# Reshaping a nanobody against a bacterial DUF1330 protein

A phenylalanine on a strand near the N-terminus stood out on the target, a bacterial DUF1330 domain-containing protein. Its nonpolar ring belonged to a site that also took in other strand residues and helices carrying several acidic side chains.

Target sequence: MYEFLVGLDVSDNEVYSDYRAAMKPILTSYGGEFGFDFIVSEVLRSEVDKPINRVFTIRFPDQSVAENFFTDSEYLKVKEQLFDTAVSHTTIISSYNKEV

Starting nanobody: EVQLVESGGGVVQPGGSLRLSCAASGFTLSNYSMYWYRQAAGIERELIASIFSNGNTYYVDSVKGRFTISRDNSENTMYLQMNSLRAEDTGLYYCARNEDRFSFLITWRDKDMDYWGQGTLVTVSS

A model of the two together, with the target as the first chain:
């Protein structure tokens, strides 16, 4: 599967929770899934100047499917209404092929 | 060198139409997600439409059904067809591109765009 390791600066946890609930059915319809999901207690070292208080992995059957999900019109409405409200910055830490 | 050059702005009556162009040089436009923003006087730039590298499109509610984003890969040019124009559509229109090809994960705020055109002015007045 193709996987992203993502760090977020979440500014509103309640709205972010609403985002996760709204996007999950769309994610599942693309065969996507979350892996690890952490709340960050403290950043000891970072390669970026932006804060990171949440870290997770999200993965898809392949990179093309990921691109289709993130550009899906229903997902993008959810992102604009909820994610963009709740998240101040997104850091893509890494992306890679994941073997099972 | 990456360059974006907007054109096609002008003065038009309410209900009229305009077609904006964004000519790209220094990169292949179809390999990137491309964006149209507008800026009214005294307001921050706002996203209005996107065309992604995979060909999918997105419109904000205020322009949906009236504006159409498209591209011509042979001319390396993106377009914005604006129909049923209203006074509130008056502003400076910019095309933009992110540096990262995974821009579909990044917020579409103007602070996240790496390359901007100079803007083309659209005035909708009677």
């Amino acid at each position: 599967m193709y996987e992203f390791l993502v760090g977020l600066d979440v500014s509103d946890n309640e709205v972010y929770s609403d985002y996760r609930a709204a996007m999950k059915p769309i994610l599942t319809s693309y065969g996507g899934e979350f892996g690890f999901d952490f709340i960050v207690s403290e950043v000891l070292r970072s390669e970026v100047d932006k804060p990171i208080n949440r870290v997770f992995t999200i993965r898809f059957p392949d990179q093309s499917v990921a691109e289709n999900f993130f550009t899906d019109s229903e997902y993008l409405k959810v992102k604009e209404q909820l994610f963009d409200t709740a998240v101040s910055h997104t850091t893509i830490i890494s992306s890679y092929n994941k073997e099972v | 060198e990456v360059q974006l050059v907007e054109s096609g702005g002008g003065v038009v009556q309410p209900g009229g139409s305009l077609r904006l162009s964004c000519a790209a040089s220094g990169f292949t436009l179809s390999n990137y997600s491309m964006y149209w923003y507008r800026q009214a006087a005294g307001i921050e730039r706002e996203l209005i439409a996107s065309i992604f590298s995979n060909g999918n499109t997105y419109y904000v509610d205020s322009v949906k059904g009236r504006f159409t984003i498209s591209r011509d890969n042979s001319e390396n040019t993106m377009y914005l067809q604006m129909n049923s124009l209203r006074a509130e559509d008056t502003g400076l229109y910019y095309c933009a591109r992110n540096e990262d090809r995974f821009s579909f994960l990044i917020t579409w705020r103007d602070k996240d765009m790496d390359y901007w055109g100079q803007g083309t002015l659209v005035t909708v007045s009677s």

Every structure and binding effect here came from a prediction model, so they are presumably sensible guesses rather than measurements. Numbering is sequential along each chain, not by an antibody scheme.

At the start, the binder's CDR2 loop lay against target helix residues Asn68, Thr71, Leu76 and Glu80, while CDR3 covered the target's hydrophobic Phe4, Phe70 and Ile92. Each step made swaps in the parent, the best binder so far.

## Step 1: Positions 107 and 108

The pair p.Thr107Ser + p.Trp108Arg was predicted to improve binding and became the parent. In CDR3, Thr107 had only grazed the target, whereas Ser107's backbone hydrogen-bonded to target Lys79. Trp108 had rested on target Leu76; Arg108 instead lay against target Val87 and Ser88, bonding to Val87's backbone. A flexible hydrogen-bond donor may suit this stretch.

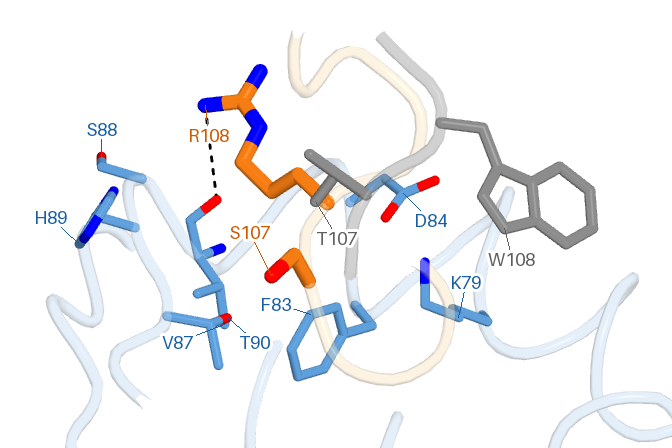
Close-up of p.Thr107Ser + p.Trp108Arg, old binder overlaid on the new pose, with old side chains gray, new ones orange, and target residues including Lys79, Val87 and Ser88 blue. Dashes in these pictures mark polar contacts in a single prediction; the description keeps to bonds found in a majority of the models.

## Step 2: Positions 103 and 105

In CDR3, p.Ser103Tyr + p.Leu105Asn was computed to be strongly unfavorable, yielding no reliable pose. Ser103 had only brushed target Ile92, but Leu105 had covered target Phe70 and Thr71. A polar amide there, or crowding at 103, might explain the result.

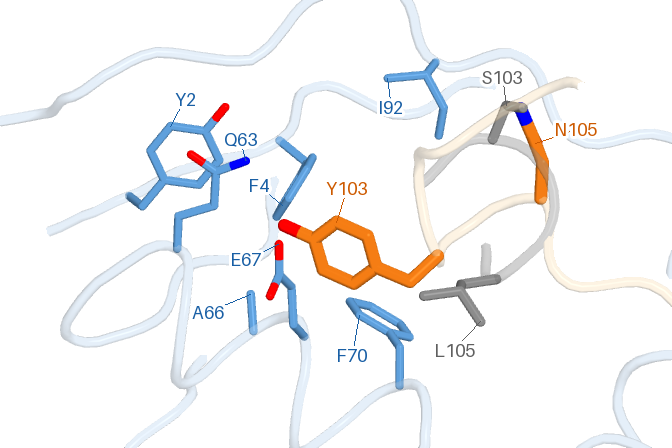
The swaps p.Ser103Tyr + p.Leu105Asn with target Phe4, Phe70 and Ile92.

## Step 3: Positions 33, 58, 105 and 106

Together, p.Ser33Arg + p.Tyr58Asp + p.Leu105Thr + p.Ile106Leu were predicted to impair binding severely. The binder could not be placed with confidence, leaving the cause uncertain. Its Tyr58 had touched target Leu76 and hydrogen-bonded to target Glu80, which an aspartate might repel.

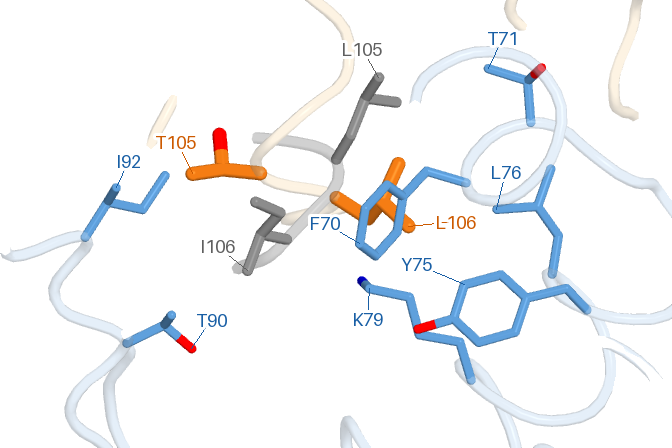
The swaps p.Leu105Thr + p.Ile106Leu, overlaid on the earlier pose, with target Phe70, Thr71 and Ile92.

## Step 4: Positions 106 and 107

The computed effect of p.Ile106Val + p.Ser107Ala was unfavorable. Ile106 had nestled against target Phe4, Phe70 and Ile92; the shorter valine made just a backbone hydrogen bond to target Lys79. Ala107 met target Phe83 and Asp84, but the binder shifted and its Arg101 lost a salt bridge to target Glu67.

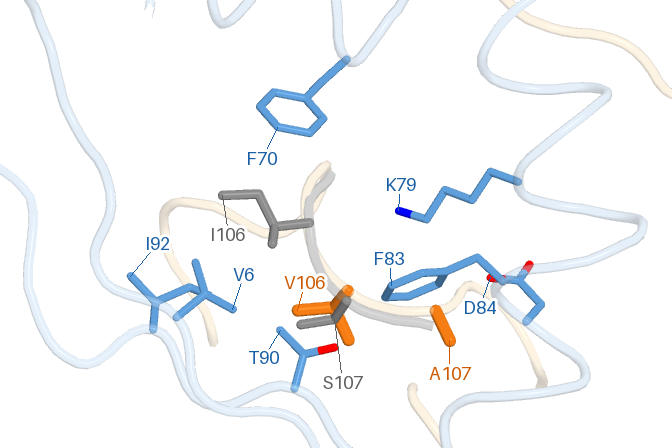
The swaps p.Ile106Val + p.Ser107Ala with target Phe70, Lys79 and Phe83.

## Step 5: Positions 54 and 58

In CDR2, p.Asn54Ile + p.Tyr58Leu was predicted to impair binding. Both new side chains found packing in a shifted pose, but Asn54's hydrogen bonds to target Asn68 and Thr71 vanished, as did Tyr58's to target Glu80. These helical residues seemed to prefer polar partners.

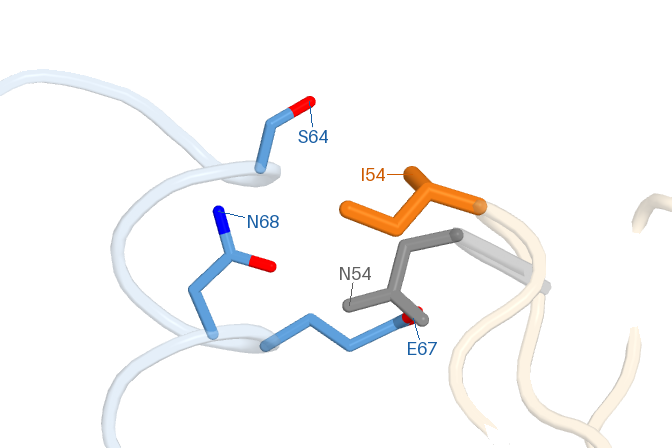
The swap p.Asn54Ile, old binder overlaid on the new pose, with target Ser64, Glu67 and Asn68.

## Step 6: Positions 102, 106, 108 and 109

The set p.Phe102Asn + p.Ile106Gly + p.Arg108Tyr + p.Arg109Lys was computed to be unfavorable. Asn102 and Gly106 both gave up packing against target Phe4, plausibly leaving it less buried. As the pose moved, Tyr108 settled on target Leu76 and Lys79, and position 109 traded a salt bridge with target Glu80 for a hydrogen bond to target Val87's backbone.

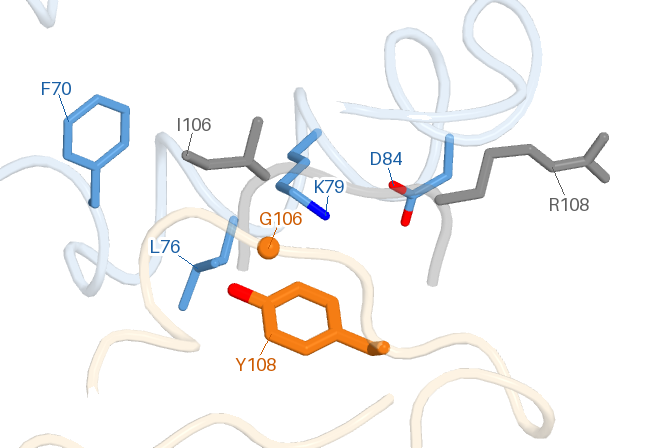
The swaps p.Ile106Gly + p.Arg108Tyr, old binder overlaid on the new pose, with target Phe70, Leu76 and Lys79.

## Step 7: Positions 102 and 106

Impaired binding was predicted for p.Phe102Asn + p.Ile106Met. Met106 reached target Thr90 and Ile92 in a shifted pose, but Asn102 found no lasting partner where phenylalanine had touched target Phe4, Ala66 and Glu67. A small amide probably could not stand in for the ring.

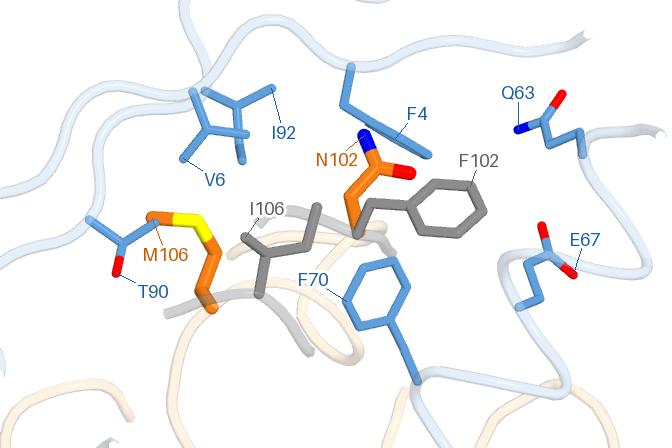
The swaps p.Phe102Asn + p.Ile106Met with target Phe4, Thr90 and Ile92.

## Step 8: Positions 101, 102, 106 and 107

The combination p.Arg101Thr + p.Phe102Tyr + p.Ile106Ser + p.Ser107Thr was computed to be unfavorable. Tyr102 stayed on target Phe4 and added hydrogen bonds to target Tyr2 and Ser95. However, the pose shifted, Thr101 lost the salt bridge to target Glu67, and Ser106 surrendered isoleucine's hydrophobic contacts, perhaps outweighing those additions.

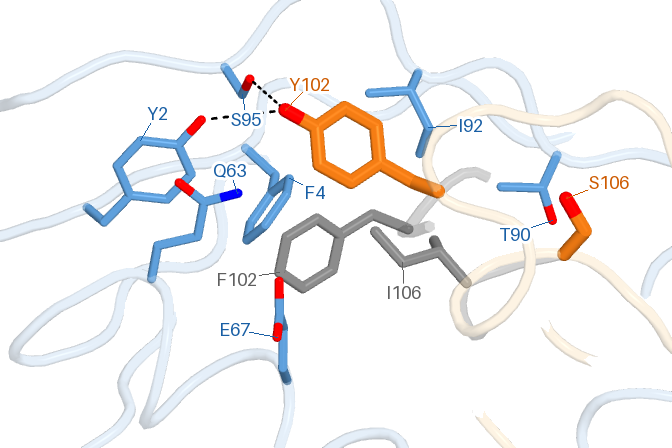
The swaps p.Phe102Tyr + p.Ile106Ser with target Tyr2, Phe4 and Ser95.

## Step 9: Positions 33, 102, 106 and 109

The set p.Ser33Pro + p.Phe102Tyr + p.Ile106Leu + p.Arg109Lys was predicted to improve binding greatly and became the parent. Tyr102 packed against target Tyr2 and Phe4 and hydrogen-bonded to target Tyr2 and Gln63, a mixed surface that should suit a ring bearing a hydroxyl. Leu106 left isoleucine's partners for target Thr90 and Lys79. Lys109 lay against target Thr85 and Ser88, bonding to Thr85's backbone. Pro33, in CDR1, made no consistent contact.

In the shifted pose, binder Arg101 lost its salt bridge, while binder Arg108 took over the one to target Glu80. No single swap could be credited, and the three CDR3 swaps had each appeared in a losing variant, so context probably mattered.

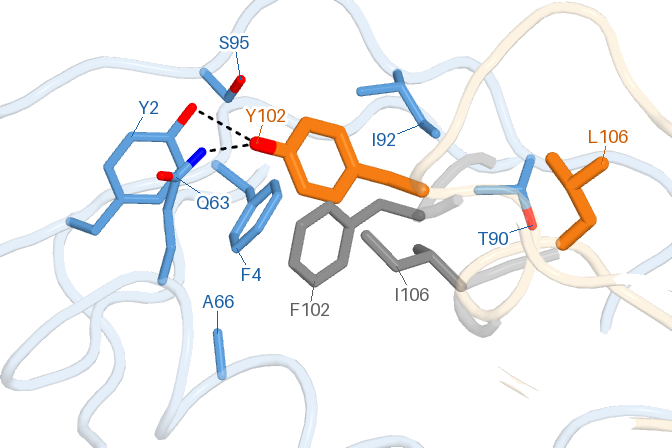
The swaps p.Phe102Tyr + p.Ile106Leu with target Tyr2, Phe4, Gln63 and Thr90.

## Step 10: Positions 106, 108, 109 and 110

Against the new parent, p.Leu106Gly + p.Arg108Gln + p.Lys109Arg + p.Asp110Glu was computed to be highly unfavorable. Gly106 lost packing against target Thr90, and neutral Gln108 lost the salt bridge to target Glu80. Asp110 had hydrogen-bonded to target His89 and Thr90; the longer glutamate held neither.

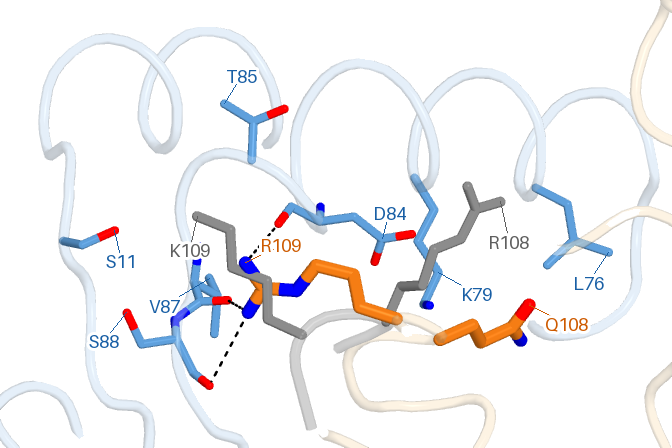
The swaps p.Arg108Gln + p.Lys109Arg with target Asp84, Thr85 and Ser88.

## Step 11: Positions 102 and 108

The pair p.Tyr102Met + p.Arg108Tyr was predicted to impair binding sharply. Met102 still touched target Phe4 and Gln63 but lacked tyrosine's hydrogen bonds. Tyr108 merely skimmed the surface where arginine had engaged target Glu80 and Asp84, an acidic pair likely to favor a positive charge.

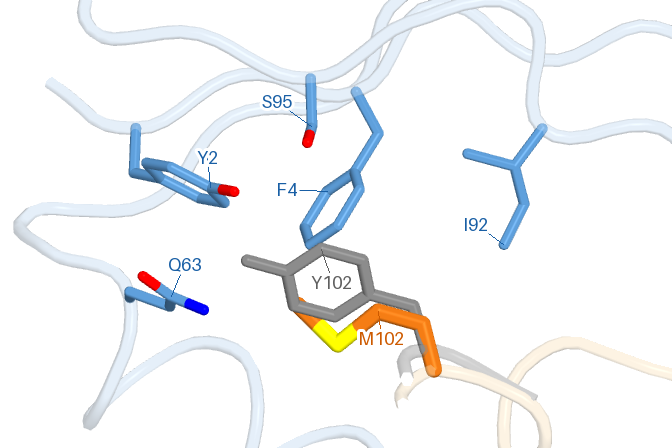
The swap p.Tyr102Met with target Tyr2, Phe4 and Gln63.

## Step 12: Positions 33, 106, 107 and 109

For p.Pro33Asn + p.Leu106Ser + p.Ser107Thr + p.Lys109Arg, the computed effect was very unfavorable. Ser106 lost leucine's packing against target Thr90. Ser107 had hydrogen-bonded to target Val87 and Thr90; Thr107 bonded to target Ser88 instead and packed more widely. With gains as well as losses, the contacts did not fully explain the drop.

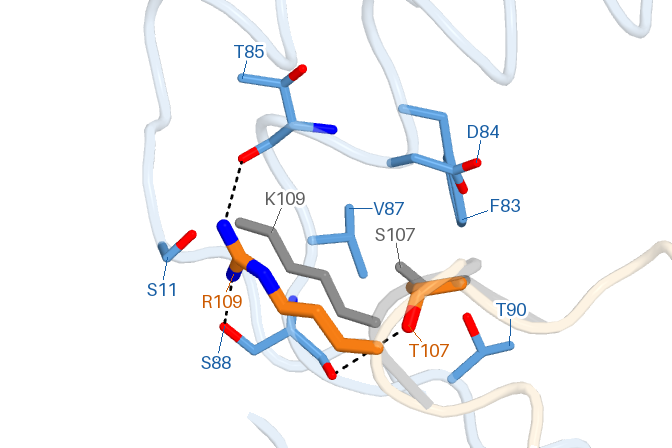
The swaps p.Ser107Thr + p.Lys109Arg with target Phe83, Val87 and Ser88.

## Step 13: Positions 106 to 109

Making p.Leu106Gly + p.Ser107Thr + p.Arg108Gln + p.Lys109Arg was predicted to impair binding heavily. Gln108 hydrogen-bonded to target Lys79 in place of arginine's salt bridge. Binder positions 105, 106 and 107 all let go of target Thr90, and binder Asp110 released target His89, suggesting that CDR3 had loosened from that strand.

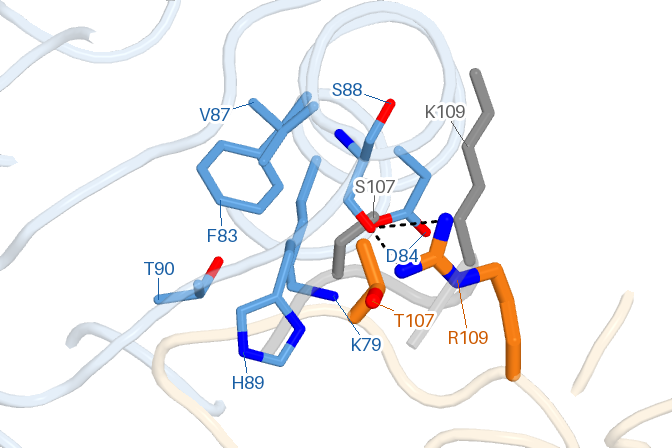
The swaps p.Ser107Thr + p.Lys109Arg with target Ser88, His89 and Thr90.

## Step 14: Positions 52 and 102

The swaps p.Phe52Tyr + p.Tyr102Asp were computed to be strongly unfavorable. Tyr52, in CDR2, kept target Thr71 and added target Leu76, but Asp102 made no stable contact. A short, charged side chain was probably a poor match for the target's aromatic Tyr2 and Phe4.

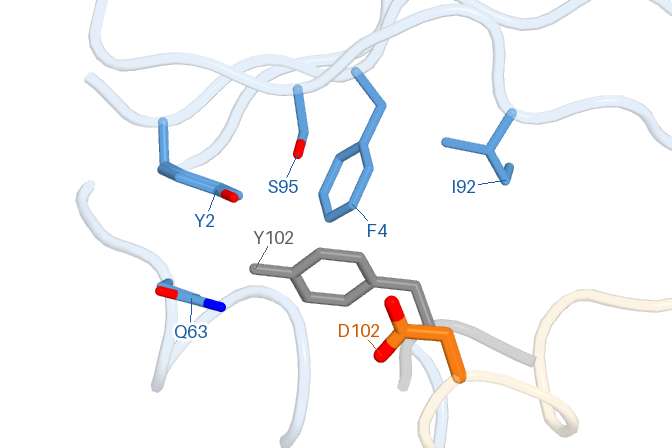
The swap p.Tyr102Asp with target Tyr2, Phe4 and Gln63.

## Step 15: Positions 53 and 102

With p.Ser53Arg + p.Tyr102Ser, binding was predicted to be greatly impaired. Arg53, in CDR2, replaced a backbone hydrogen bond to target Glu67 with a salt bridge. Ser102 lost all of tyrosine's contacts, suggesting that a hydroxyl needed the ring's reach and packing.

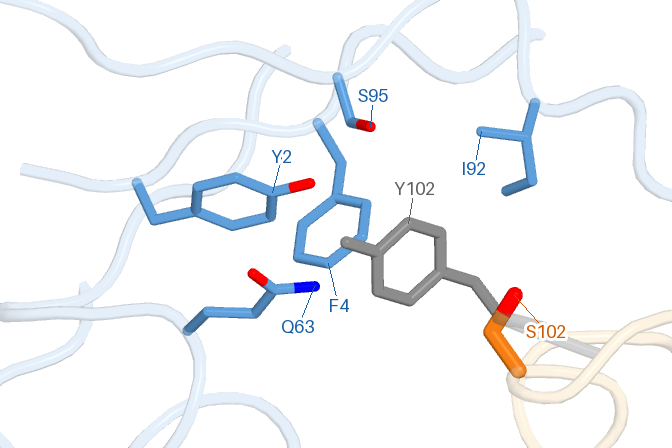
The swap p.Tyr102Ser with target Tyr2, Phe4 and Gln63.

## Step 16: Positions 107 and 109

The conservative pair p.Ser107Thr + p.Lys109Arg was computed to be highly unfavorable. Thr107 touched target Phe83 and Val87 but lost both of serine's hydrogen bonds. Arg109 still bonded to target Thr85's backbone, without lysine's packing. Slightly bulkier side chains may have fitted poorly here, though neither swap was tested alone.

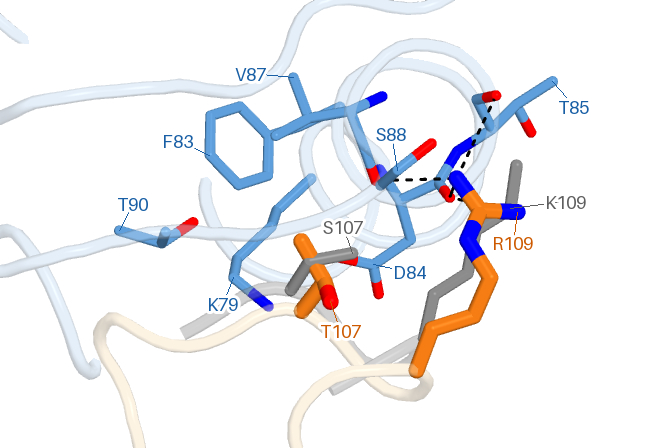
The swaps p.Ser107Thr + p.Lys109Arg with target Thr85, Val87 and Thr90.

## Step 17: Positions 54, 58, 107 and 108

Combining p.Asn54Asp + p.Tyr58Phe + p.Ser107Thr + p.Arg108Tyr was predicted to impair binding severely, and no dependable pose emerged. The swaps removed two partners of target Glu80, the binder's Tyr58 hydroxyl and Arg108 charge. Asp54 may also have been repelled by target Glu67.

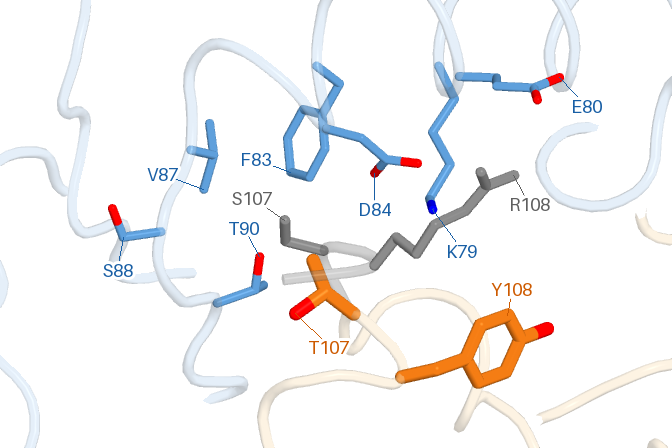
The swaps p.Ser107Thr + p.Arg108Tyr with target Glu80, Asp84 and Val87.

## What this target wants

The best design came from step 9 and was predicted to bind far better than the start, with a confidently modelled interface. It carried p.Ser33Pro + p.Phe102Tyr + p.Ile106Leu + p.Thr107Ser + p.Trp108Arg + p.Arg109Lys.

Final nanobody: EVQLVESGGGVVQPGGSLRLSCAASGFTLSNYPMYWYRQAAGIERELIASIFSNGNTYYVDSVKGRFTISRDNSENTMYLQMNSLRAEDTGLYYCARNEDRYSFLLSRKDKDMDYWGQGTLVTVSS

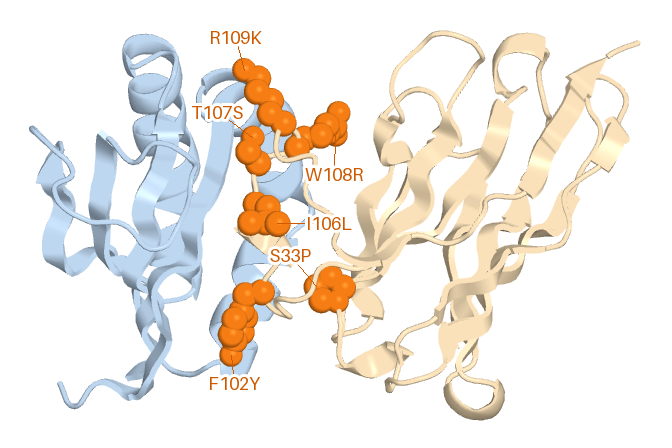
The final complex, target pale blue and binder pale orange, with side chains that differ from the start as orange spheres.

In the binder's CDR3, the predictions favored tyrosine at 102, which both packed and hydrogen-bonded around target Tyr2, Phe4 and Gln63, while hydrophobic Phe104 and Leu105 covered target Phe70. Further along, they favored leucine at 106 and a small serine at 107 beside target Thr90, arginine at 108 for target Glu80, lysine at 109 against target Thr85, and aspartate at 110 by target His89. In CDR2, they favored keeping the hydrogen-bonding Asn54 and Tyr58.

Because swaps always came in groups, each preference remains an inference. The predictions argued against non-aromatic residues at 102, polar ones at 105, glycine or serine at 106, threonine at 107, a neutral 108, and new acidic side chains facing target Glu67 or Glu80.